Designing a Small Protein Binder for an N-Acetyltransferase

How can a small protein grip a surface where oily and charged groups lie side by side? That was the problem posed by this N-acetyltransferase. Its site offered methionine, leucine and valine side chains, which favor being covered, among arginines, lysine and glutamates, which are costly to take out of water without a partner.

The target sequence was: MEPVPRVRRLQPSDWRLLREVRLEMLKDTPMAYVESLESARRQTDTQWQERAAAMSGNCSLTLVADAGQDGSTFCGLMRVVVKDRQSTEKPLQAMLLSVYVAPGHRGLGLADELLNEACKAASEELAAGSIQLGVHEDNSRALAFYRRHGFETTGASRPYPQDTSKLELTMERQLS

The starting design, a minibinder of 74 residues, was: MVKLSISDLKEIYIKLRDFLKDFSRVPGIVLEEDIKAFLRDQFKDSDISEDDYNELYQQLKDFLEKRDFLVVEG

Backbone model:
């Protein structure tokens, strides 16, 4: 029986696996991210170690889908960020970033599992009362996916960075 | 080298804040992509290199972090 990807937390020691999945994301869908593949490939081991630490730090947690039998490959990730876990201004607002599922793993419920775990962790561990994200206006599959998970458009938008003739829409979910 | 004074950075910060006000605003968090989009808009009529854009990004990022902003990659 083939192993099923396991959703878990990114750890700072995962920086090599993070680098590989980030390079895959940028290669696979270069218009979905502002960071270029070329720029990311020039980053040093130390810079990737710092990125992994920041994604697992006090203001952030990251869910990864570990596809390797020995944990050698990530096939998905979603990052949650808040500004200040110790803020007295409640409730906190979170941001969902770095959403990716590898093409060979799409349509199998992995994105649903990642998002469920991300929203649960945002509420329970980061004390977030709401969570926001951006979606390309033409990405009807993503819009439907997020609506299924309780997200709605806020009415806020901006020109899409990689094509200013299009919009990136803000969606938000209340986490209560 | 492109180097901005503190006064220049404060002016640019105000313009950045205005640029971002109608998009995904979580207090105290700024996306790398938003800074870069803003800088490309601010310098669209300038003939500066990709290295100059990266330097300007680093200066603005450092300025924001000193003002207790969290700058993150998308």
């Amino acid at each position: 029986m083939e192993p099923v990807p396991r959703v878990r937390r990114l750890q700072p020691s995962d920086w090599r696996l993070l680098r590989e999945v980030r390079l895959e994301m940028l290669k696979d869908t270069p218009m979905a991210y502002v960071e270029s593949l070329e720029s990311a490939r020039r980053q040093t081991d130390t810079q990737w170690q710092e990125r992994a630490a920041a994604m697992s730090g006090n203001c952030s947690l990251t869910l990864v889908a570990d596809a390797g039998q020995d944990g050698s490959t990530f096939c998905g990730l979603m990052r949650v960020v808040v500004k200040d876990r110790q803020s007295t201004e409640k409730p906190l607002q979170a941001m969902l970033l770095s959403v990716y599922v590898a093409p060979g793993h799409r349509g199998l419920g992995l994105a649903d599992e990642l998002l469920n775990e991300a929203c649960k962790a945002a509420s329970e561990e980061l004390a977030a009362g709401s969570i926001q994200l951006g979606v390309h206006e033409d990405n009807s599959r993503a819009l439907a996916f997020y609506r299924r998970h309780g997200f709605e458009t806020t009415g806020a938008s901006r020109p899409y960075p990689q094509d200013t003739s299009k919009l990136e829409l803000t969606m938000e979910r209340q986490l209560s | 080298m492109v180097k901005l004074s503190i006064s220049d950075l404060k002016e640019i910060y105000i313009k950045l804040r205005d640029f971002l006000k109608d998009f995904s605003r979580v207090p105290g968090i700024v996306l790398e992509e938003d800074i870069k989009a803003f800088l490309r808009d601010q310098f669209k009529d300038s003939d500066i290199s990709e290295d100059d854009y990266n330097e300007l990004y680093q200066q603005l990022k450092d300025f924001l972090e000193k003002r207790d902003f969290l700058v993150v990659e998308g």

Nothing here was measured; every structure and every effect on binding was predicted. Each trial edited the best design so far, called the baseline, and was compared with it.

The first trial examined F23->L. In the binder's first helix, F23 rested against the target's S157, R158 and E168. Predicted binding was greatly diminished, and the edit was dropped. The variant could not be placed reliably on the target, so there were no new contacts to inspect. Perhaps leucine could not replace the broad, flat face that an aromatic ring offers an arginine.

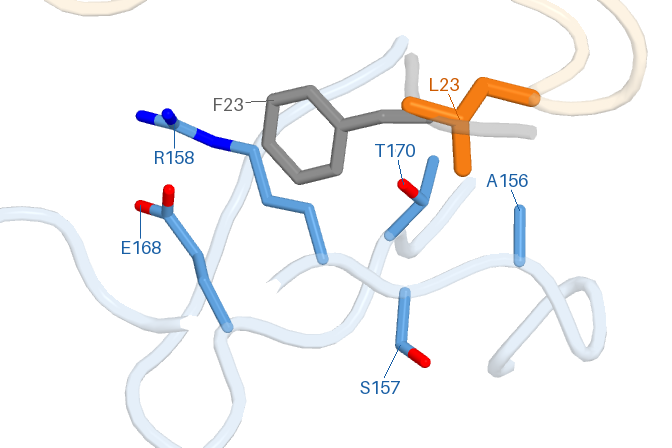
F23->L overlaid on the earlier design's pose, with the old side chain gray, the new one orange, and target residues including S157, R158 and E168 blue. These views use one predicted model apiece and draw its polar contacts as dashes; some don't hold up in repeat predictions, and the text doesn't count them.

Next came L70->W, in the binder's second strand, where leucine leaned on the target's K83. Against the baseline, modelled binding came out about equivalent, and leucine stayed. The tryptophan lay against the target's C59 and V81 instead, so the larger ring seemed to trade one patch of contact for another.

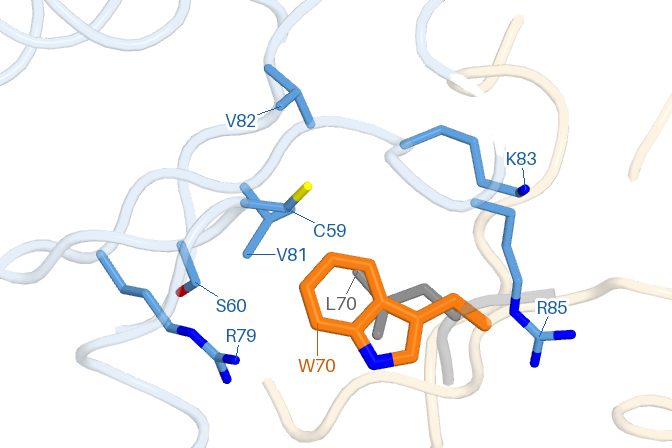
L70->W beside target residues C59, V81 and K83.

The third trial combined V26->I, F69->M and V72->A. In the binder's loops, V26 touched the target's Q93 and M95 while F69 grazed its K83; in the second strand, V72 met the target's L97. The calculation suggested much poorer binding, with no trustworthy bound arrangement, and the set was discarded. Alanine may have left L97 uncovered, but no single edit could be blamed.

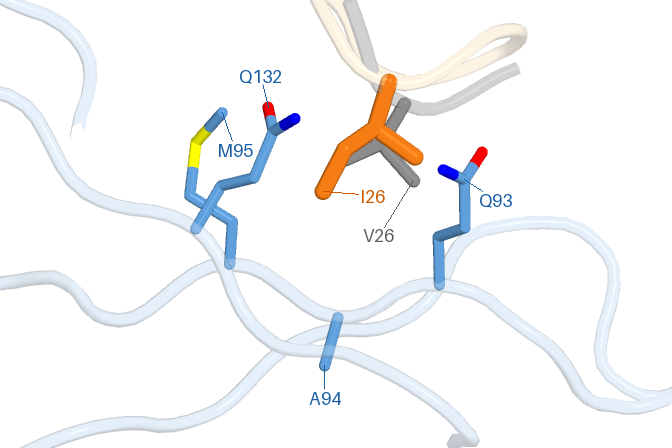
V26->I among target residues Q93, A94, M95 and Q132.

The next edit was E33->S, in the binder's second helix. E33 touched the target's V34 and formed a salt bridge with its R158, while lying near the like charge of its E168. The edit probably impaired binding, by this prediction, and was set aside. Serine kept the V34 contact and hydrogen bonded to R158, but the binder's G74 lost its backbone hydrogen bonds to the target's R22 and S98. In this design, losing those bonds and the salt bridge may have outweighed any relief from repulsion.

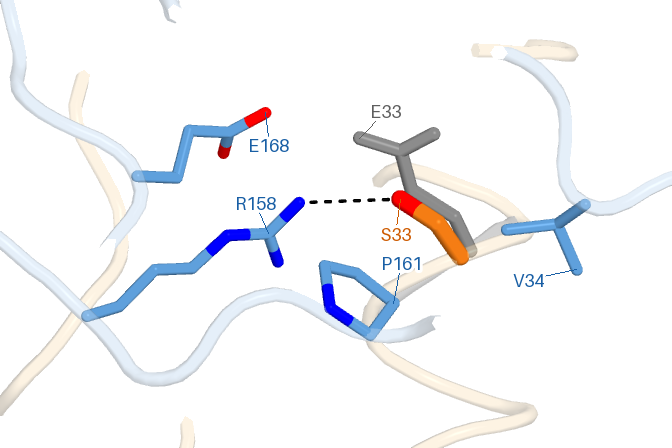
E33->S with target residues V34, R158, P161 and E168.

Then P27->G, E33->N and E73->F went in together. The binder's loop residue P27 brushed the target's K83 and Q93, E33 paired with the target's R158, and E73, in the tail, skimmed the target's R51, R79, L97 and S98. This variant was predicted to be a far weaker binder than the baseline, and with no dependable complex it went no further. A looser loop or the loss of negative charge near arginines could have contributed.

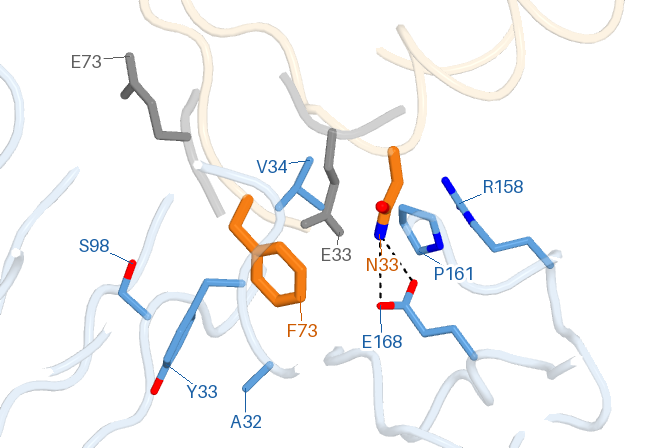
E73->F and E33->N near target residues including V34, S98 and R158.

The sixth trial examined V72->K, replacing the binder's strand valine that sat on the target's L97. Predicted binding was diminished, and valine remained. No convincing placement emerged, but a charged lysine plausibly made a poor neighbor for that nonpolar patch, particularly with the target's R79 nearby.

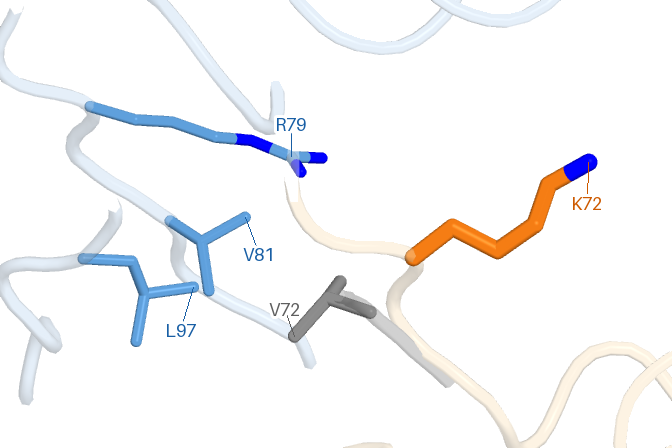
V72->K with target residues R79, V81 and L97.

V26->I then returned alone, at the binder's loop position against the target's Q93 and M95. Compared with the baseline, computed binding was roughly equivalent, so the edit was not kept. Isoleucine held those contacts and also reached the target's A94, to no evident benefit. The third trial's loss therefore more likely came from its other edits, or from the combination.

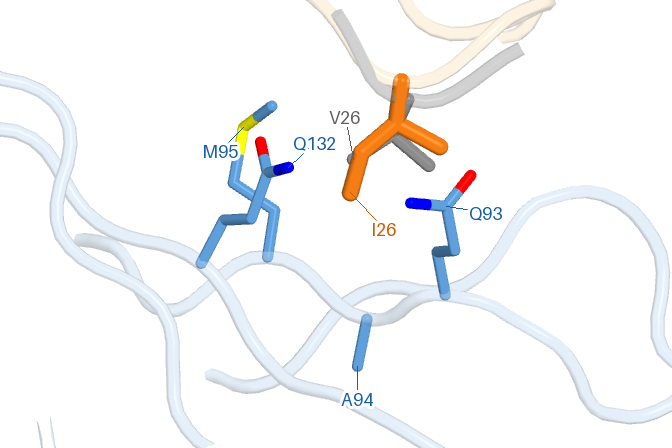
V26->I beside target residues Q93, A94 and M95.

In the same binder loop, R25->L replaced an arginine that only grazed the target's Q132. The prediction suggested much poorer binding, and arginine stayed. The variant had no reliable position on the target, and the faint original contact did not explain so large a loss.

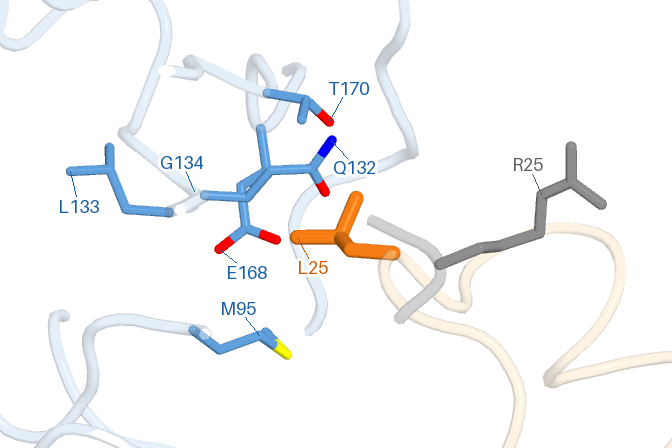
R25->L near target residues M95, Q132 and E168.

The ninth trial made V26->P, again replacing the valine that touched the target's Q93 and M95. By the calculation, this probably improved binding, and the variant became the baseline. Proline kept those contacts and added the target's Q132. The binder's S24 gained a backbone hydrogen bond to Q132 and its R25 settled against M95, although its I29 left the target's V81. Since isoleucine's extra bulk had achieved little, proline's ring may have helped by holding the backbone in a shape suited to these target strands.

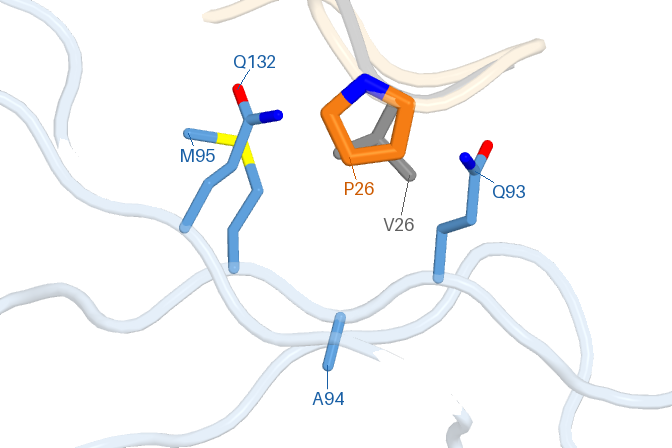
V26->P among target residues Q93, M95 and Q132.

Next was G74->D, at the end of the binder's tail, where glycine made a backbone hydrogen bond to the target's R22. The variant was modelled as a far weaker binder than the baseline and was dropped. It yielded no credible complex, leaving unclear whether the added charge, the added bulk or the reduced flexibility mattered in this design.

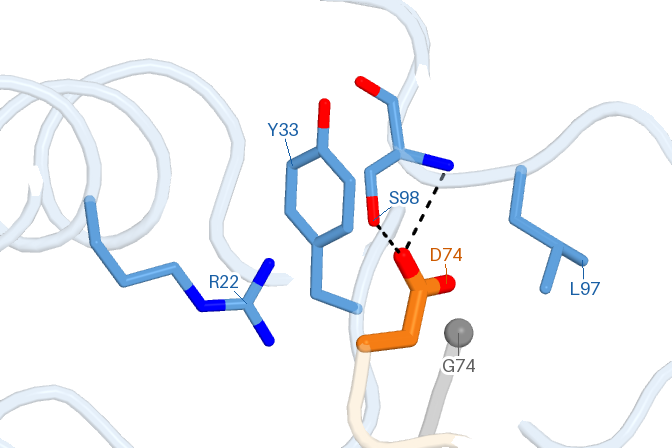
G74->D with target residues R22, Y33, L97 and S98.

The eleventh trial examined A37->L, in the binder's second helix, where alanine scarcely reached the target's R158. Predicted binding was enhanced, and the edit joined P26 in the baseline. Leucine lay against the target's P159; elsewhere, the binder's I29 regained the target's V81, and its F23 slipped off the target's S157. The longer side chain probably covered a nonpolar proline surface beyond alanine's reach.

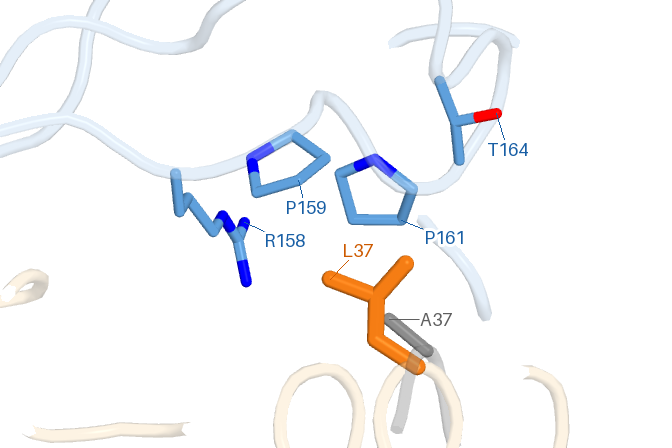
A37->L beside target residues R158, P159, P161 and T164.

Then came R25->L, D34->L and D68->A. By now the binder's R25 lay on the target's M95 and formed a salt bridge with its E168, close to the like charge of its R158. The binder's D34, in the second helix, paired with R158, and its loop residue D68 with the target's K83. The calculation suggested much poorer binding, with no believable bound arrangement, and the baseline stood. Stripping away charge pairs was a plausible cause, though R25->L had been very damaging alone, so the cost of the other edits remained unknown.

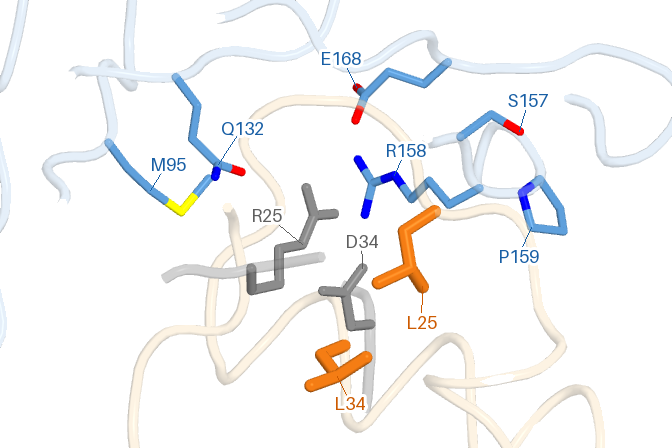
R25->L and D34->L overlaid on the earlier design's pose, near target residues M95, R158 and E168.

The thirteenth trial joined D22->E, D68->G and G74->D. In the binder's first helix, D22 brushed the target's A156 and S157. D68 bridged to the target's K83, and G74 made backbone hydrogen bonds to the target's R22 and S98. Together the edits probably made little difference to predicted binding, and none was kept. E22 stayed peripheral, and G68 made a backbone hydrogen bond to K83. D74 still hydrogen bonded to R22 and S98 and also touched the target's Y33 and L97, while the binder's I29 lost the target's V81 and M95. So aspartate could be accommodated at the tail, its effect apparently depending on the rest of the sequence.

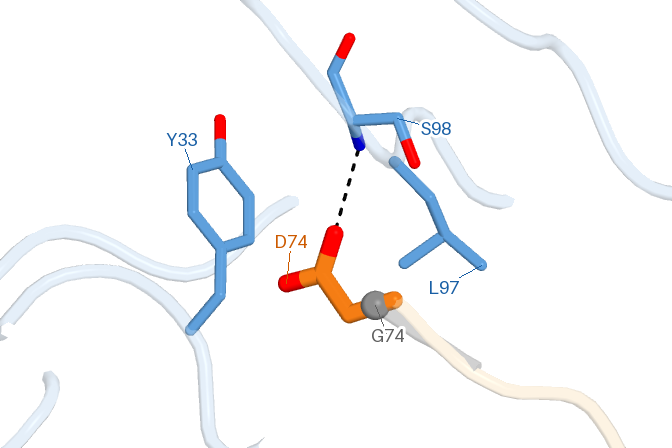
G74->D beside target residues Y33, L97 and S98.

Another trial combined E33->S, I48->Y and F69->T. The binder's E33 lay against the target's V34, R158 and P161, with a salt bridge to R158, while its loop residues I48 and F69 had no lasting target contact. This variant was predicted to be a stronger binder than the baseline and replaced it. S33 kept V34 and P161 and hydrogen bonded to R158, Y48 made no steady contact, and T69 grazed the target's K83. The binder's V72 gained the target's V81, while its I29 lost V81 and M95, and its G74 lost the bond to the target's R22. These contacts did not clearly explain the gain, and no edit could take sole credit, especially as E33->S alone had hurt an earlier design.

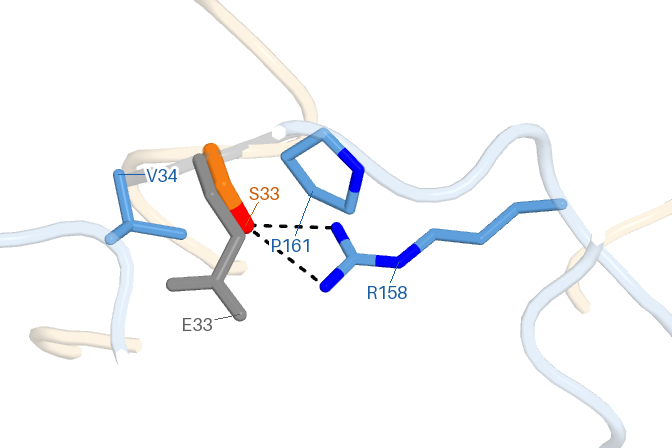
E33->S with target residues V34, R158 and P161.

The fifteenth trial examined R25->H, I29->R and L70->I. The binder's R25 rested on the target's M95 near its R158; I29, in the first strand, touched the target's V82 and K83; and L70 touched the target's C59 and K83. Predicted binding was greatly diminished, no reliable complex emerged, and the edits were discarded. An arginine beside K83 may have been repelled, or losing R25 may have mattered again, but the effects were inseparable.

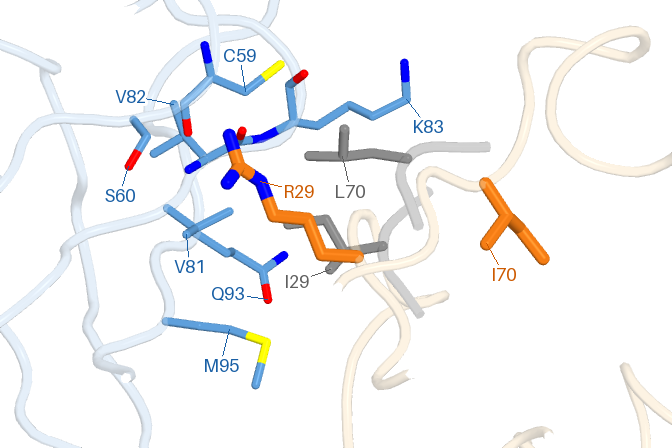
I29->R and L70->I overlaid on the earlier design's pose, near target residues C59, V82 and K83.

The best design was therefore that of the fourteenth trial, carrying V26->P, E33->S, A37->L, I48->Y and F69->T. It was predicted to bind far better than the start, and its interface was modelled with confidence.

Its sequence was: MVKLSISDLKEIYIKLRDFLKDFSRPPGIVLESDIKLFLRDQFKDSDYSEDDYNELYQQLKDFLEKRDTLVVEG

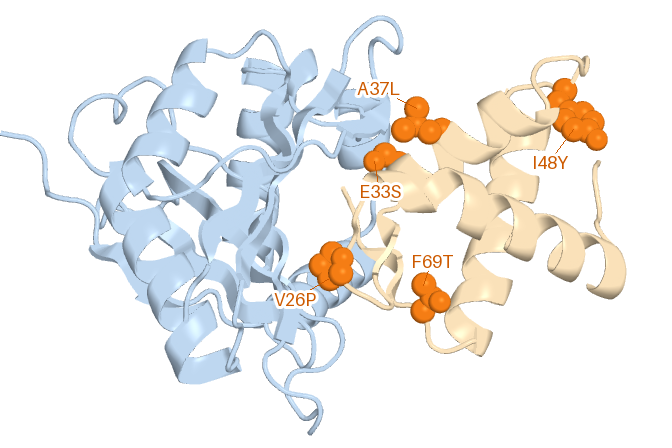
The whole final complex, with the target pale blue, the binder pale orange, and side chains that differ from the start as orange spheres.

What, then, did this target want? Over its Q93, M95 and Q132, the predictions favored a binder loop with proline at 26 and arginine at 25. Around its R158, P159 and P161, they favored an aromatic ring at binder position 23 and a nonpolar side chain with leucine's reach at 37. The binder's D34 and S33 supplied polar partners for R158, although serine was favored only alongside other edits.

Along the binder's strands, nonpolar I29, L31, L70 and V72 covered the target's surface around V81, K83, M95 and L97. At the edges, the binder's acidic D68 paired with K83, and its E73 with the target's R22 and R51, though neither was edited alone. The predictions argued against leucine at binder positions 23 or 25 and lysine at 72, made aspartate at 74 a gamble, and gave no reward for mere bulk at 26 or 70. Overall, they favored close cover for the oily patches, with polar partners for the surrounding charges.